The sulfur reduction protein DsrE from Pseudomonadota poses a problem of mixed chemistry. At the site considered here, aliphatic and aromatic side chains lie among acidic residues and exposed backbone, so a binder has to cover nonpolar surface while accommodating groups that would otherwise be solvated by water.

The target sequence is: MKTVLSLAAASLAFASPSAVLAQEEEMEEVVVTSDMEFPDDAVWMHSFDAYESEAGKPNGAFRRALSFIRAMEAEGVDPERVKVAIVVHGPAVFDVVNDARYGEKYEGETNQAYNNIAQLIGYGAEIWVCGVAAKYHGVGNAHLLDGVRMAPSGTVAHAELQRRGFGLNAY

The starting design, a minibinder of 63 residues, is: QKEKFIEENGLTEETKKFFEKLSDYEKKVLYEIVDSLSPSMRKIFKKNLPKLIEFYEKRNKSR

Modelled complex:
Amino acid sequence: MKTVLSLAAASLAFASPSAVLAQEEEMEEVVVTSDMEFPDDAVWMHSFDAYESEAGKPNGAFRRALSFIRAMEAEGVDPERVKVAIVVHGPAVFDVVNDARYGEKYEGETNQAYNNIAQLIGYGAEIWVCGVAAKYHGVGNAHLLDGVRMAPSGTVAHAELQRRGFGLNAY
Amino acid sequence: QKEKFIEENGLTEETKKFFEKLSDYEKKVLYEIVDSLSPSMRKIFKKNLPKLIEFYEKRNKSR
Repeated sequence: MKTVLSLAAASLAFASPSAVLAQEEEMEEVVVTSDMEFPDDAVWMHSFDAYESEAGKPNGAFRRALSFIRAMEAEGVDPERVKVAIVVHGPAVFDVVNDARYGEKYEGETNQAYNNIAQLIGYGAEIWVCGVAAKYHGVGNAHLLDGVRMAPSGTVAHAELQRRGFGLNAY
Repeated sequence: QKEKFIEENGLTEETKKFFEKLSDYEKKVLYEIVDSLSPSMRKIFKKNLPKLIEFYEKRNKSR
């Protein structure tokens, strides 16, 4: 009494480009669980480096920082013991400016990193801009979104964060 | 929903003024964010909520 006949039907899914979608439906859910332990008294301090900017899109480093915060909460880590900072340099300085300045750089676009920055502010994250990169790109303090702060340089910002115990998250 | 949000998050009079200047969409976003938070994350967000509300309000002024 065998539903072995159902195995033969599954093999028909490989025939065509349309069957590629059906092949995706055949994938089984994979179980992933973590083996990592999280000491109750640990304080997690991590900094992220934001270099890339893509016109009209959210910033990837901000998304990674938010993903880290959510992942730590999912493991049961008290959010008060998770500290995050982001150092913004290179073209990414444009991802932390008001819409007027953003549109001067990326004609026809508004800053799409806005909601991610808002969430980072809600979590209490620090956002530092490399003053050297800002000056190079014609971005002044008045252009920065509220809550985003100017540092002398990206290397100084990272050094100051590391002095306070932040580890650079290369991811 | 406005009065409930103000009371539950303990907004000061200054913060309330900024909050009331937000668009209906921005208010809805704030309601949904706060409603979706775990108790521990809500505690952190509540401390920073005045900054977040000012962040959105200042964007409106720049338009």

All structures and outcomes described here are computed predictions, and none has been measured. The starting binder meets the target mainly through its fourth helix. The early part of this helix lies against target E73, P79, E80 and Y123, the middle passes target G122 and A118, and the end reaches target Y114, L145, D146 and D99. Each round makes one or two replacements in the template, meaning the best design so far, and is judged against it.

## Round 1: position 55

Introducing F to S at position 55 is predicted to lower binding sharply. In the template, the binder's F55 rests against target Y114, I117, A118, I121, L145 and D146, and makes a backbone hydrogen bond to Y114. The serine variant cannot be placed reliably on the target. A small hydroxyl side chain presumably leaves this largely nonpolar pocket unfilled. The template stays as it is.

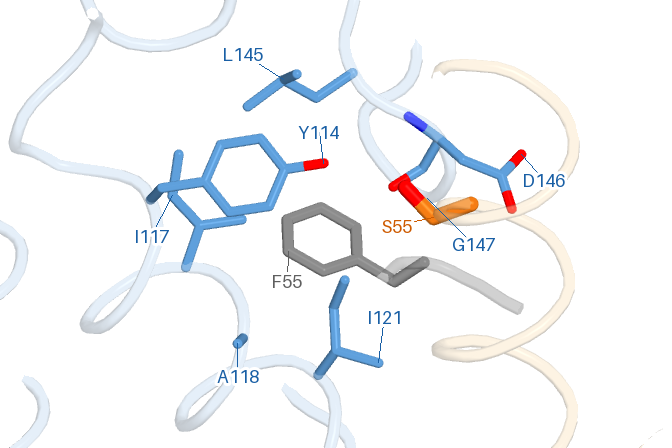
F to S at position 55, with the variant laid onto the earlier pose, showing the old side chain in gray, the new one in orange, and target residues including Y114, I117, I121 and L145 in blue. Only one of the repeated predictions is pictured each time, with dashes for its possible hydrogen bonds; the text follows the consensus of the predictions, so the two can differ.

## Round 2: position 33

With I to T at position 33 in place, the binder is predicted to outbind the template. This position lies in the binder's third helix, and neither isoleucine nor threonine keeps a steady contact with the target at this stage, so the contacts do not explain the gain. The T33 variant becomes the template.

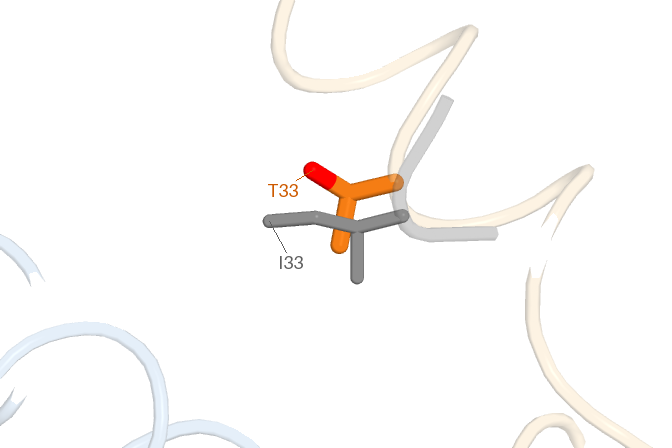
I to T at position 33, with no target residue near enough to be drawn.

## Round 3: position 55

In the variant with F to H at position 55, the modelled interaction with the target is greatly weakened. The phenyl ring sits among target Y114, I117, A118, I121, L145 and D146, whereas the histidine variant has no dependable bound arrangement. Histidine is also flat and aromatic, but it is smaller and more polar, which suggests that a ring alone does not satisfy this pocket. F55 is retained.

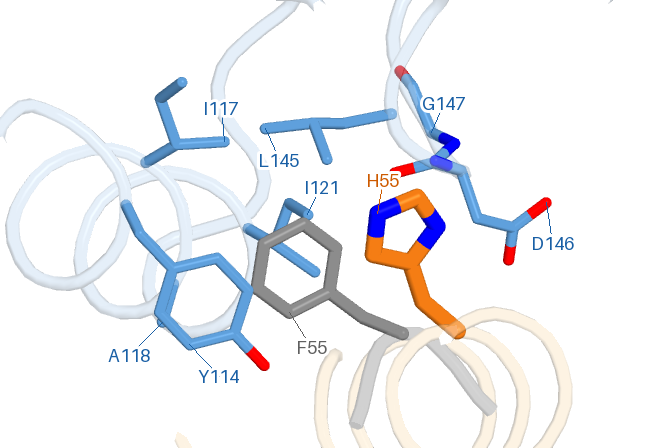
F to H at position 55, with the variant laid onto the earlier pose beside target Y114, I117, A118, I121, L145 and D146.

## Round 4: position 59

Against the template, R to M at position 59 likely loses on predicted binding. Near the end of the fourth helix, the binder's R59 forms a salt bridge with target D99 and lies against target Y114. Methionine keeps the Y114 contact and reaches target L145, but cannot pair with the carboxylate. The salt bridge from binder R63 to D99 disappears too. The added nonpolar contact apparently fails to make up for leaving D99 without these partners, and the replacement is dropped.

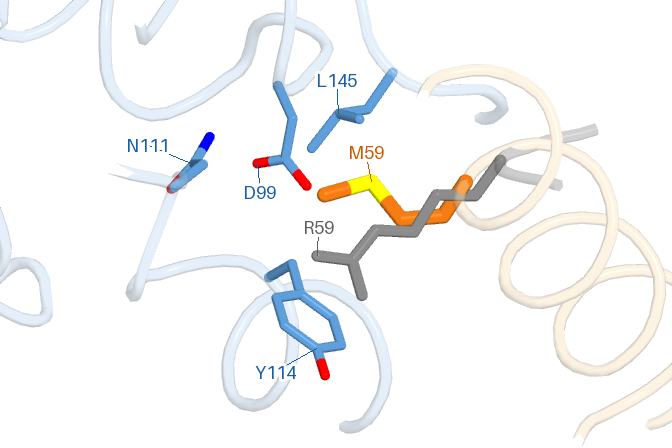
R to M at position 59, with target D99, N111, Y114 and L145.

## Round 5: positions 45 and 47

The variant combining F to L at position 45 and K to H at position 47 is predicted to be strongly affinity-lowering. In the template's fourth helix, F45 covers target G122 and Y123, while K47 forms a salt bridge with target E80. The variant's placement is too uncertain to assign contacts. Leucine lacks a flat face to lay over glycine, and histidine is mostly uncharged at neutral pH, so either replacement could be responsible. Neither is kept.

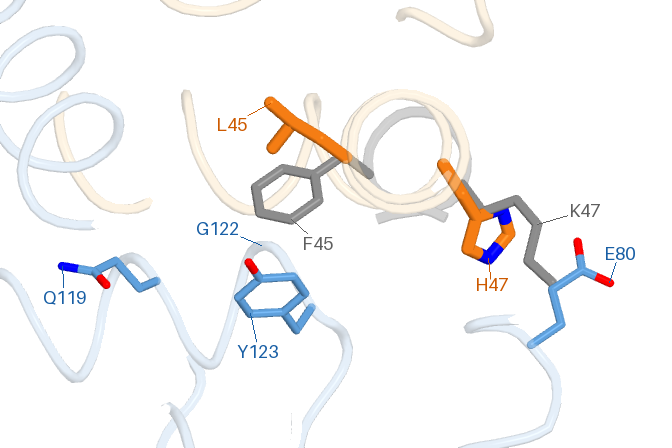
F to L at position 45 and K to H at position 47, with target E80, Q119, G122 and Y123.

## Round 6: position 44

Introducing I to V at position 44 is expected to leave binding about the same. From the early part of the fourth helix, both side chains touch target P79, E80 and Y123. Valine is one carbon smaller but still branched and nonpolar, which seems sufficient in this setting. With no clear gain, the template keeps I44.

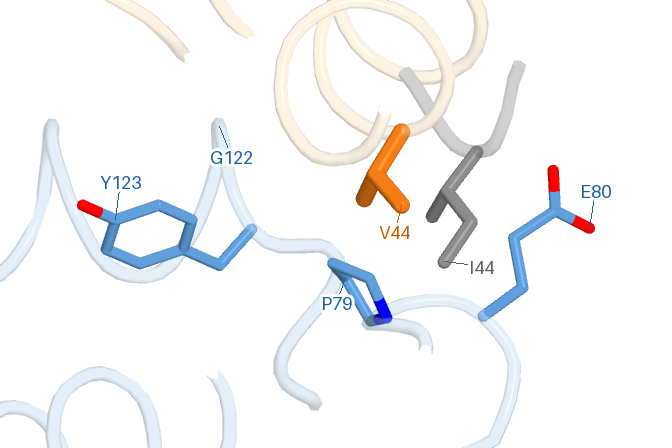
I to V at position 44, with target P79, E80, G122 and Y123.

## Round 7: positions 52 and 55

With L to F at position 52 and F to L at position 55 in place, the binder appears in the prediction to fall far short of the template. Binder L52 touches target A118, about one helical turn from the pocket that F55 occupies. Exchanging them preserves composition but yields no trustworthy model of the complex. Leucine may underfill the pocket, phenylalanine may crowd the target helix at A118, or both may occur. The exchange is discarded.

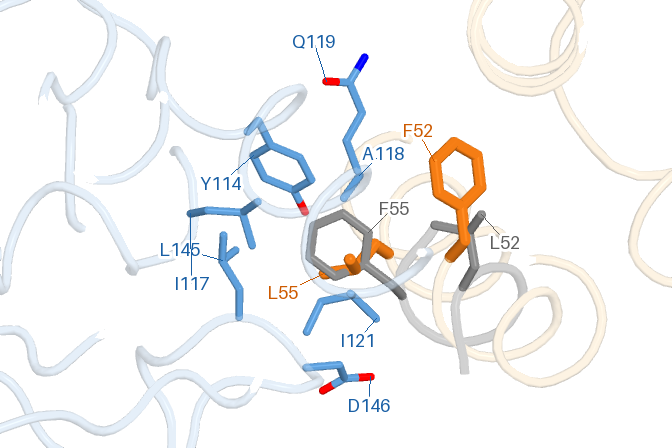
L to F at position 52 and F to L at position 55, with target residues including Y114, A118, I121 and L145.

## Round 8: position 56

In the variant with Y to N at position 56, the computed interaction is much weaker. The binder's Y56 lies against target Y114 and A118, adjoining the F55 pocket, while the asparagine variant finds no well-defined position on the target. A short amide probably cannot replace the broad surface of the ring. Y56 stays.

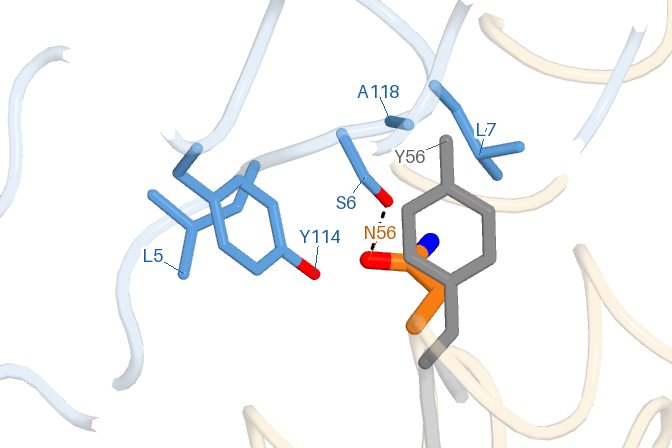
Y to N at position 56, with target L5, S6, L7, Y114 and A118.

## Round 9: positions 41 and 59

Against the template, M to W at position 41 together with R to Y at position 59 likely wins on predicted binding. Binder M41 touches target E73, P79 and Y123. Tryptophan keeps these contacts, extends to target I69, M72 and V82, and hydrogen bonds to the backbone of target V77. The indole seems suited to a recess that offers both nonpolar surface and a partner for its NH.

At the other end of the helix, binder Y59 trades the salt bridge with target D99 for a hydrogen bond and lies against D99, Y114 and L145. Unlike the methionine of round 4, it reaches L145 while still offering the carboxylate a polar partner. Elsewhere, binder E26 and T33 gain hydrogen bonds to target Y114 and Q119 respectively, binder L37 meets target Y123, and binder S38 loses its hydrogen bond to target E73. Neither replacement is tested alone, so the gain belongs to the pair, and both enter the template.

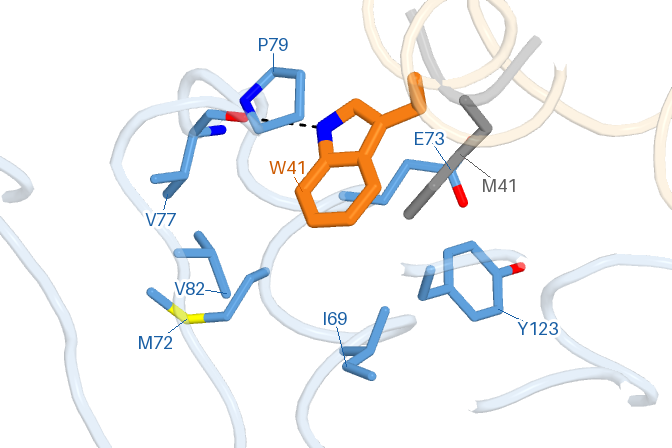
M to W at position 41, with target I69, M72, E73, V77, P79, V82 and Y123.

## Round 10: positions 44 and 48

The pairing of I to V at position 44 with N to S at position 48 is computed to be affinity-lowering. Valine still touches target P79, and serine, like asparagine, contacts target G122 and hydrogen bonds to its backbone. The differences lie elsewhere: binder W41 loses contact with target M72, while binder V29 meets target Q119 and binder L37 and S38 engage target E73. These mixed shifts give no clear explanation. The neutral result of round 6 casts suspicion on serine, although it comes from an earlier template. Neither replacement is carried forward.

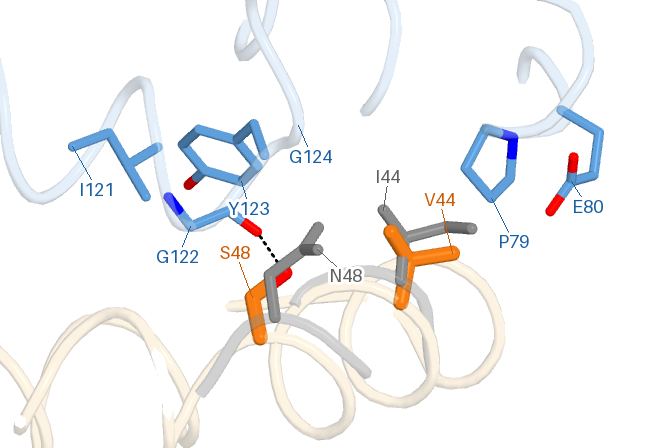
I to V at position 44 and N to S at position 48, with target residues including P79, E80, G122 and Y123.

## Round 11: position 63

Introducing R to F at position 63 is predicted to lower binding greatly. The binder's terminal arginine forms a salt bridge with target D99 and a hydrogen bond to target Y114, whereas phenylalanine only grazes D99. The loss plausibly reflects the removal of a charged hydrogen bond donor from an acidic spot, with almost no packing in return. R63 remains.

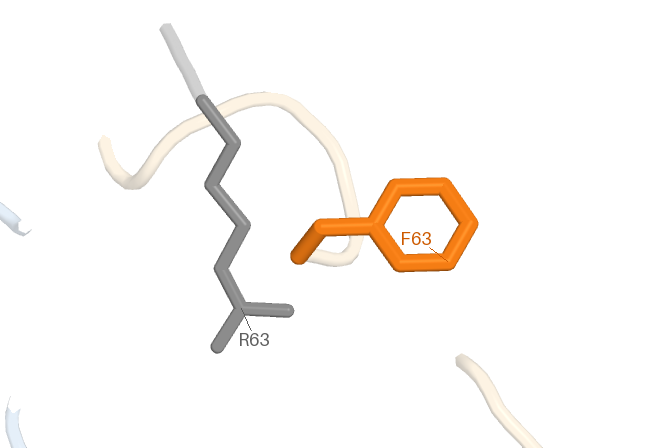
R to F at position 63, with the old binder laid onto the new pose and no target residue near enough to be drawn.

## Round 12: position 48

With N to D at position 48 in place, the modelled binder underperforms the template by a wide margin. Aspartate still touches target G122 but loses the hydrogen bond to its backbone, and a new bond from binder Y59 to the backbone of target N111 does not compensate. Since asparagine and aspartate are nearly identical in shape, the likely cause is the exchange of a neutral donor for a negative charge near a backbone carbonyl. The template keeps N48.

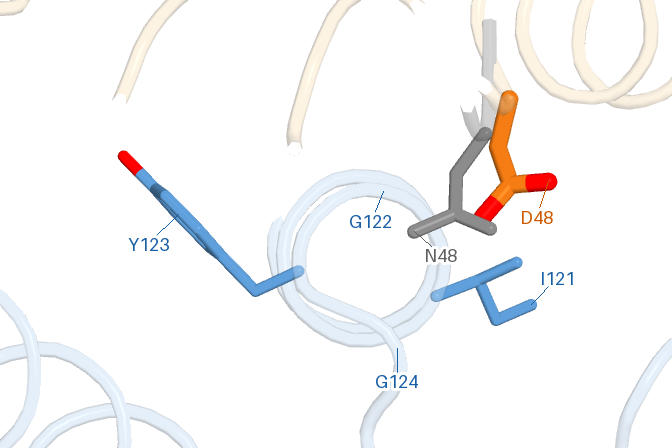
N to D at position 48, with target I121, G122, Y123 and G124.

## Round 13: position 52

In the variant with L to V at position 52, the predicted interaction is strengthened. Leucine touches target A118, while the shorter valine touches both A118 and I121, and binder F45 gains a contact with target Q119. A more compact side chain may let the binder's helix settle more snugly against the target's. V52 joins the template.

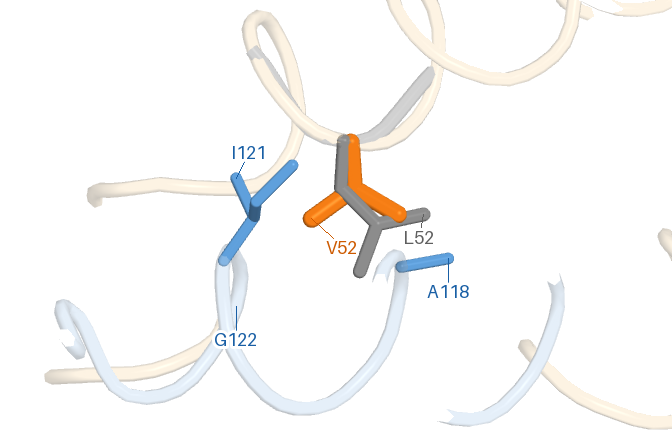
L to V at position 52, with target A118, I121 and G122.

## Round 14: position 54

Against the template, E to Q at position 54 likely ties on predicted binding. Binder E54 places a negative charge near target D146, and the neutral glutamine makes only glancing contact with that residue. Any repulsion is apparently minor, perhaps because it is screened by water or offset by the binder's nearby K58. The template retains E54.

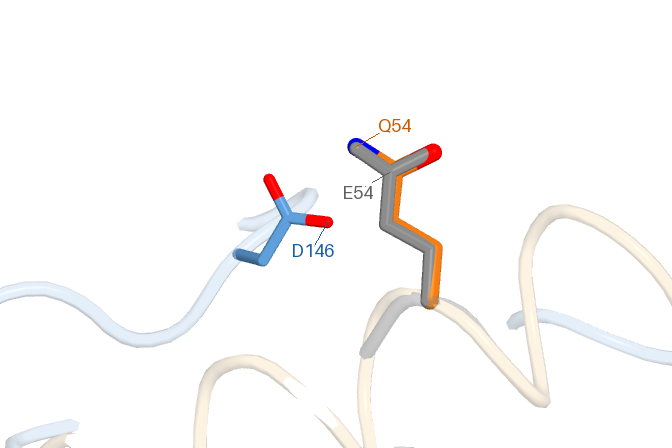
E to Q at position 54, with target D146.

## Round 15: positions 40 and 55

The variant carrying S to V at position 40 and F to H at position 55 is predicted to be affinity-lowering. Valine touches target P79 as serine does. Histidine can this time be placed in the pocket, where it hydrogen bonds to the backbones of target Y114 and D146 and contacts I117, A118, I121 and L145. Binder S62 also meets target N98. The new polar bonds may not repay the cost of burying an imidazole, in keeping with round 3, though the share of V40 is not isolated. The template is unchanged.

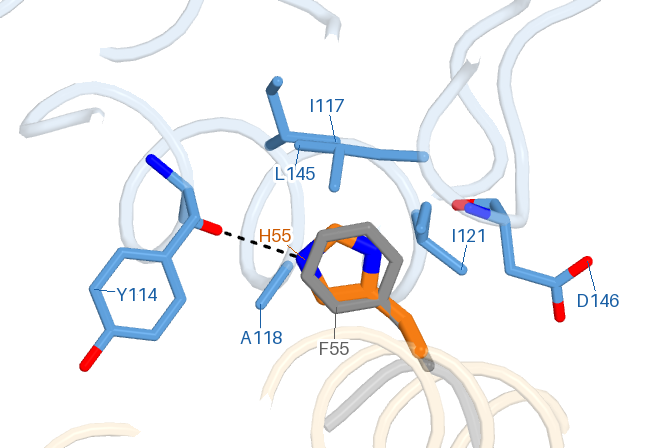
F to H at position 55, with target Y114, I117, A118, I121, L145 and D146.

## Round 16: positions 40 and 52

Introducing S to E at position 40 and V to S at position 52 is expected to leave binding essentially intact. Glutamate keeps the contact with target P79. Serine exchanges valine's packing against target A118 and I121 for hydrogen bonds to the backbones of A118 and G122. Binder Y25 and V29 also reach target N115, and binder S36 makes a backbone hydrogen bond to target R70. These gains may balance the lost packing, although the two replacements could also offset each other. Neither is adopted.

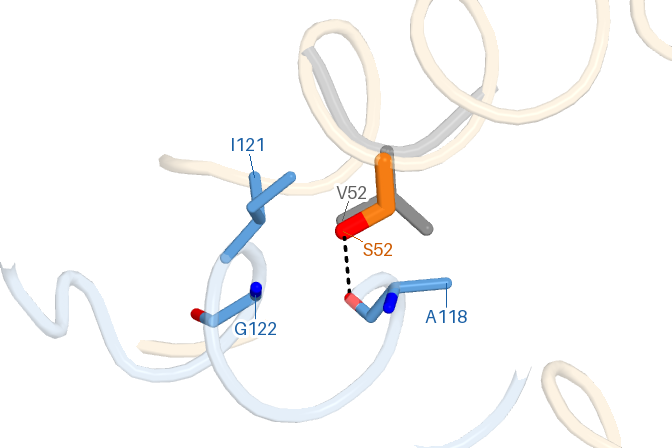
V to S at position 52, with target A118, I121 and G122.

## The resulting design and the preferences of the site

The best design overall is the template established in round 13, which is predicted to bind far better than the starting design. It carries I to T at position 33, M to W at position 41, L to V at position 52 and R to Y at position 59.

Its sequence is: QKEKFIEENGLTEETKKFFEKLSDYEKKVLYETVDSLSPSWRKIFKKNLPKVIEFYEKYNKSR

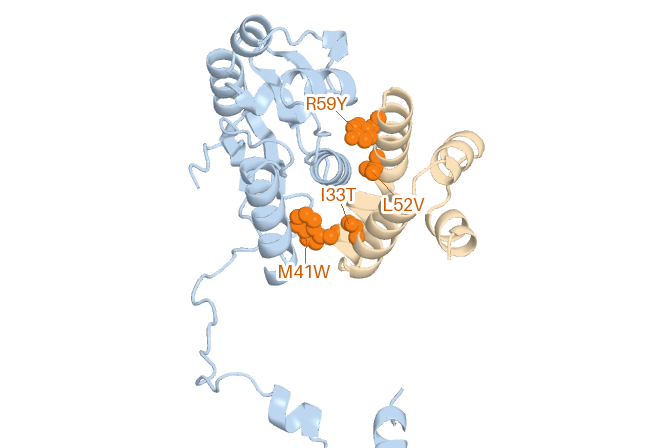
The whole final complex, with the target in pale blue, the binder in pale orange and the side chains that differ from the start as orange spheres.

The predictions favor a helix with aromatic anchors toward both ends. The best supported is binder F55, in the pocket around target I117, I121 and L145, with binder Y56 beside it. At the other end, binder W41 fills the recess around target I69, M72 and V82, although its benefit is seen only together with Y59. Between the anchors, where the binder crosses target A118 and G122, the models prefer a compact residue such as valine at position 52 and the neutral amide of N48. Target D99 appears best served by hydrogen bond donors, namely binder R63 and a tyrosine or arginine at position 59.

The predictions disfavor smaller or more polar residues at positions 55 and 56, a negative charge at 48, purely nonpolar side chains at 59 or 63, and the joint replacement of F45 and K47. Conservative single changes at 44 and 54 appear to be tolerated. Overall, the models favor a binder that fills the nonpolar recesses with rings, stays compact where the helices approach, and supplies donors to the target's G122 backbone and D99 carboxylate.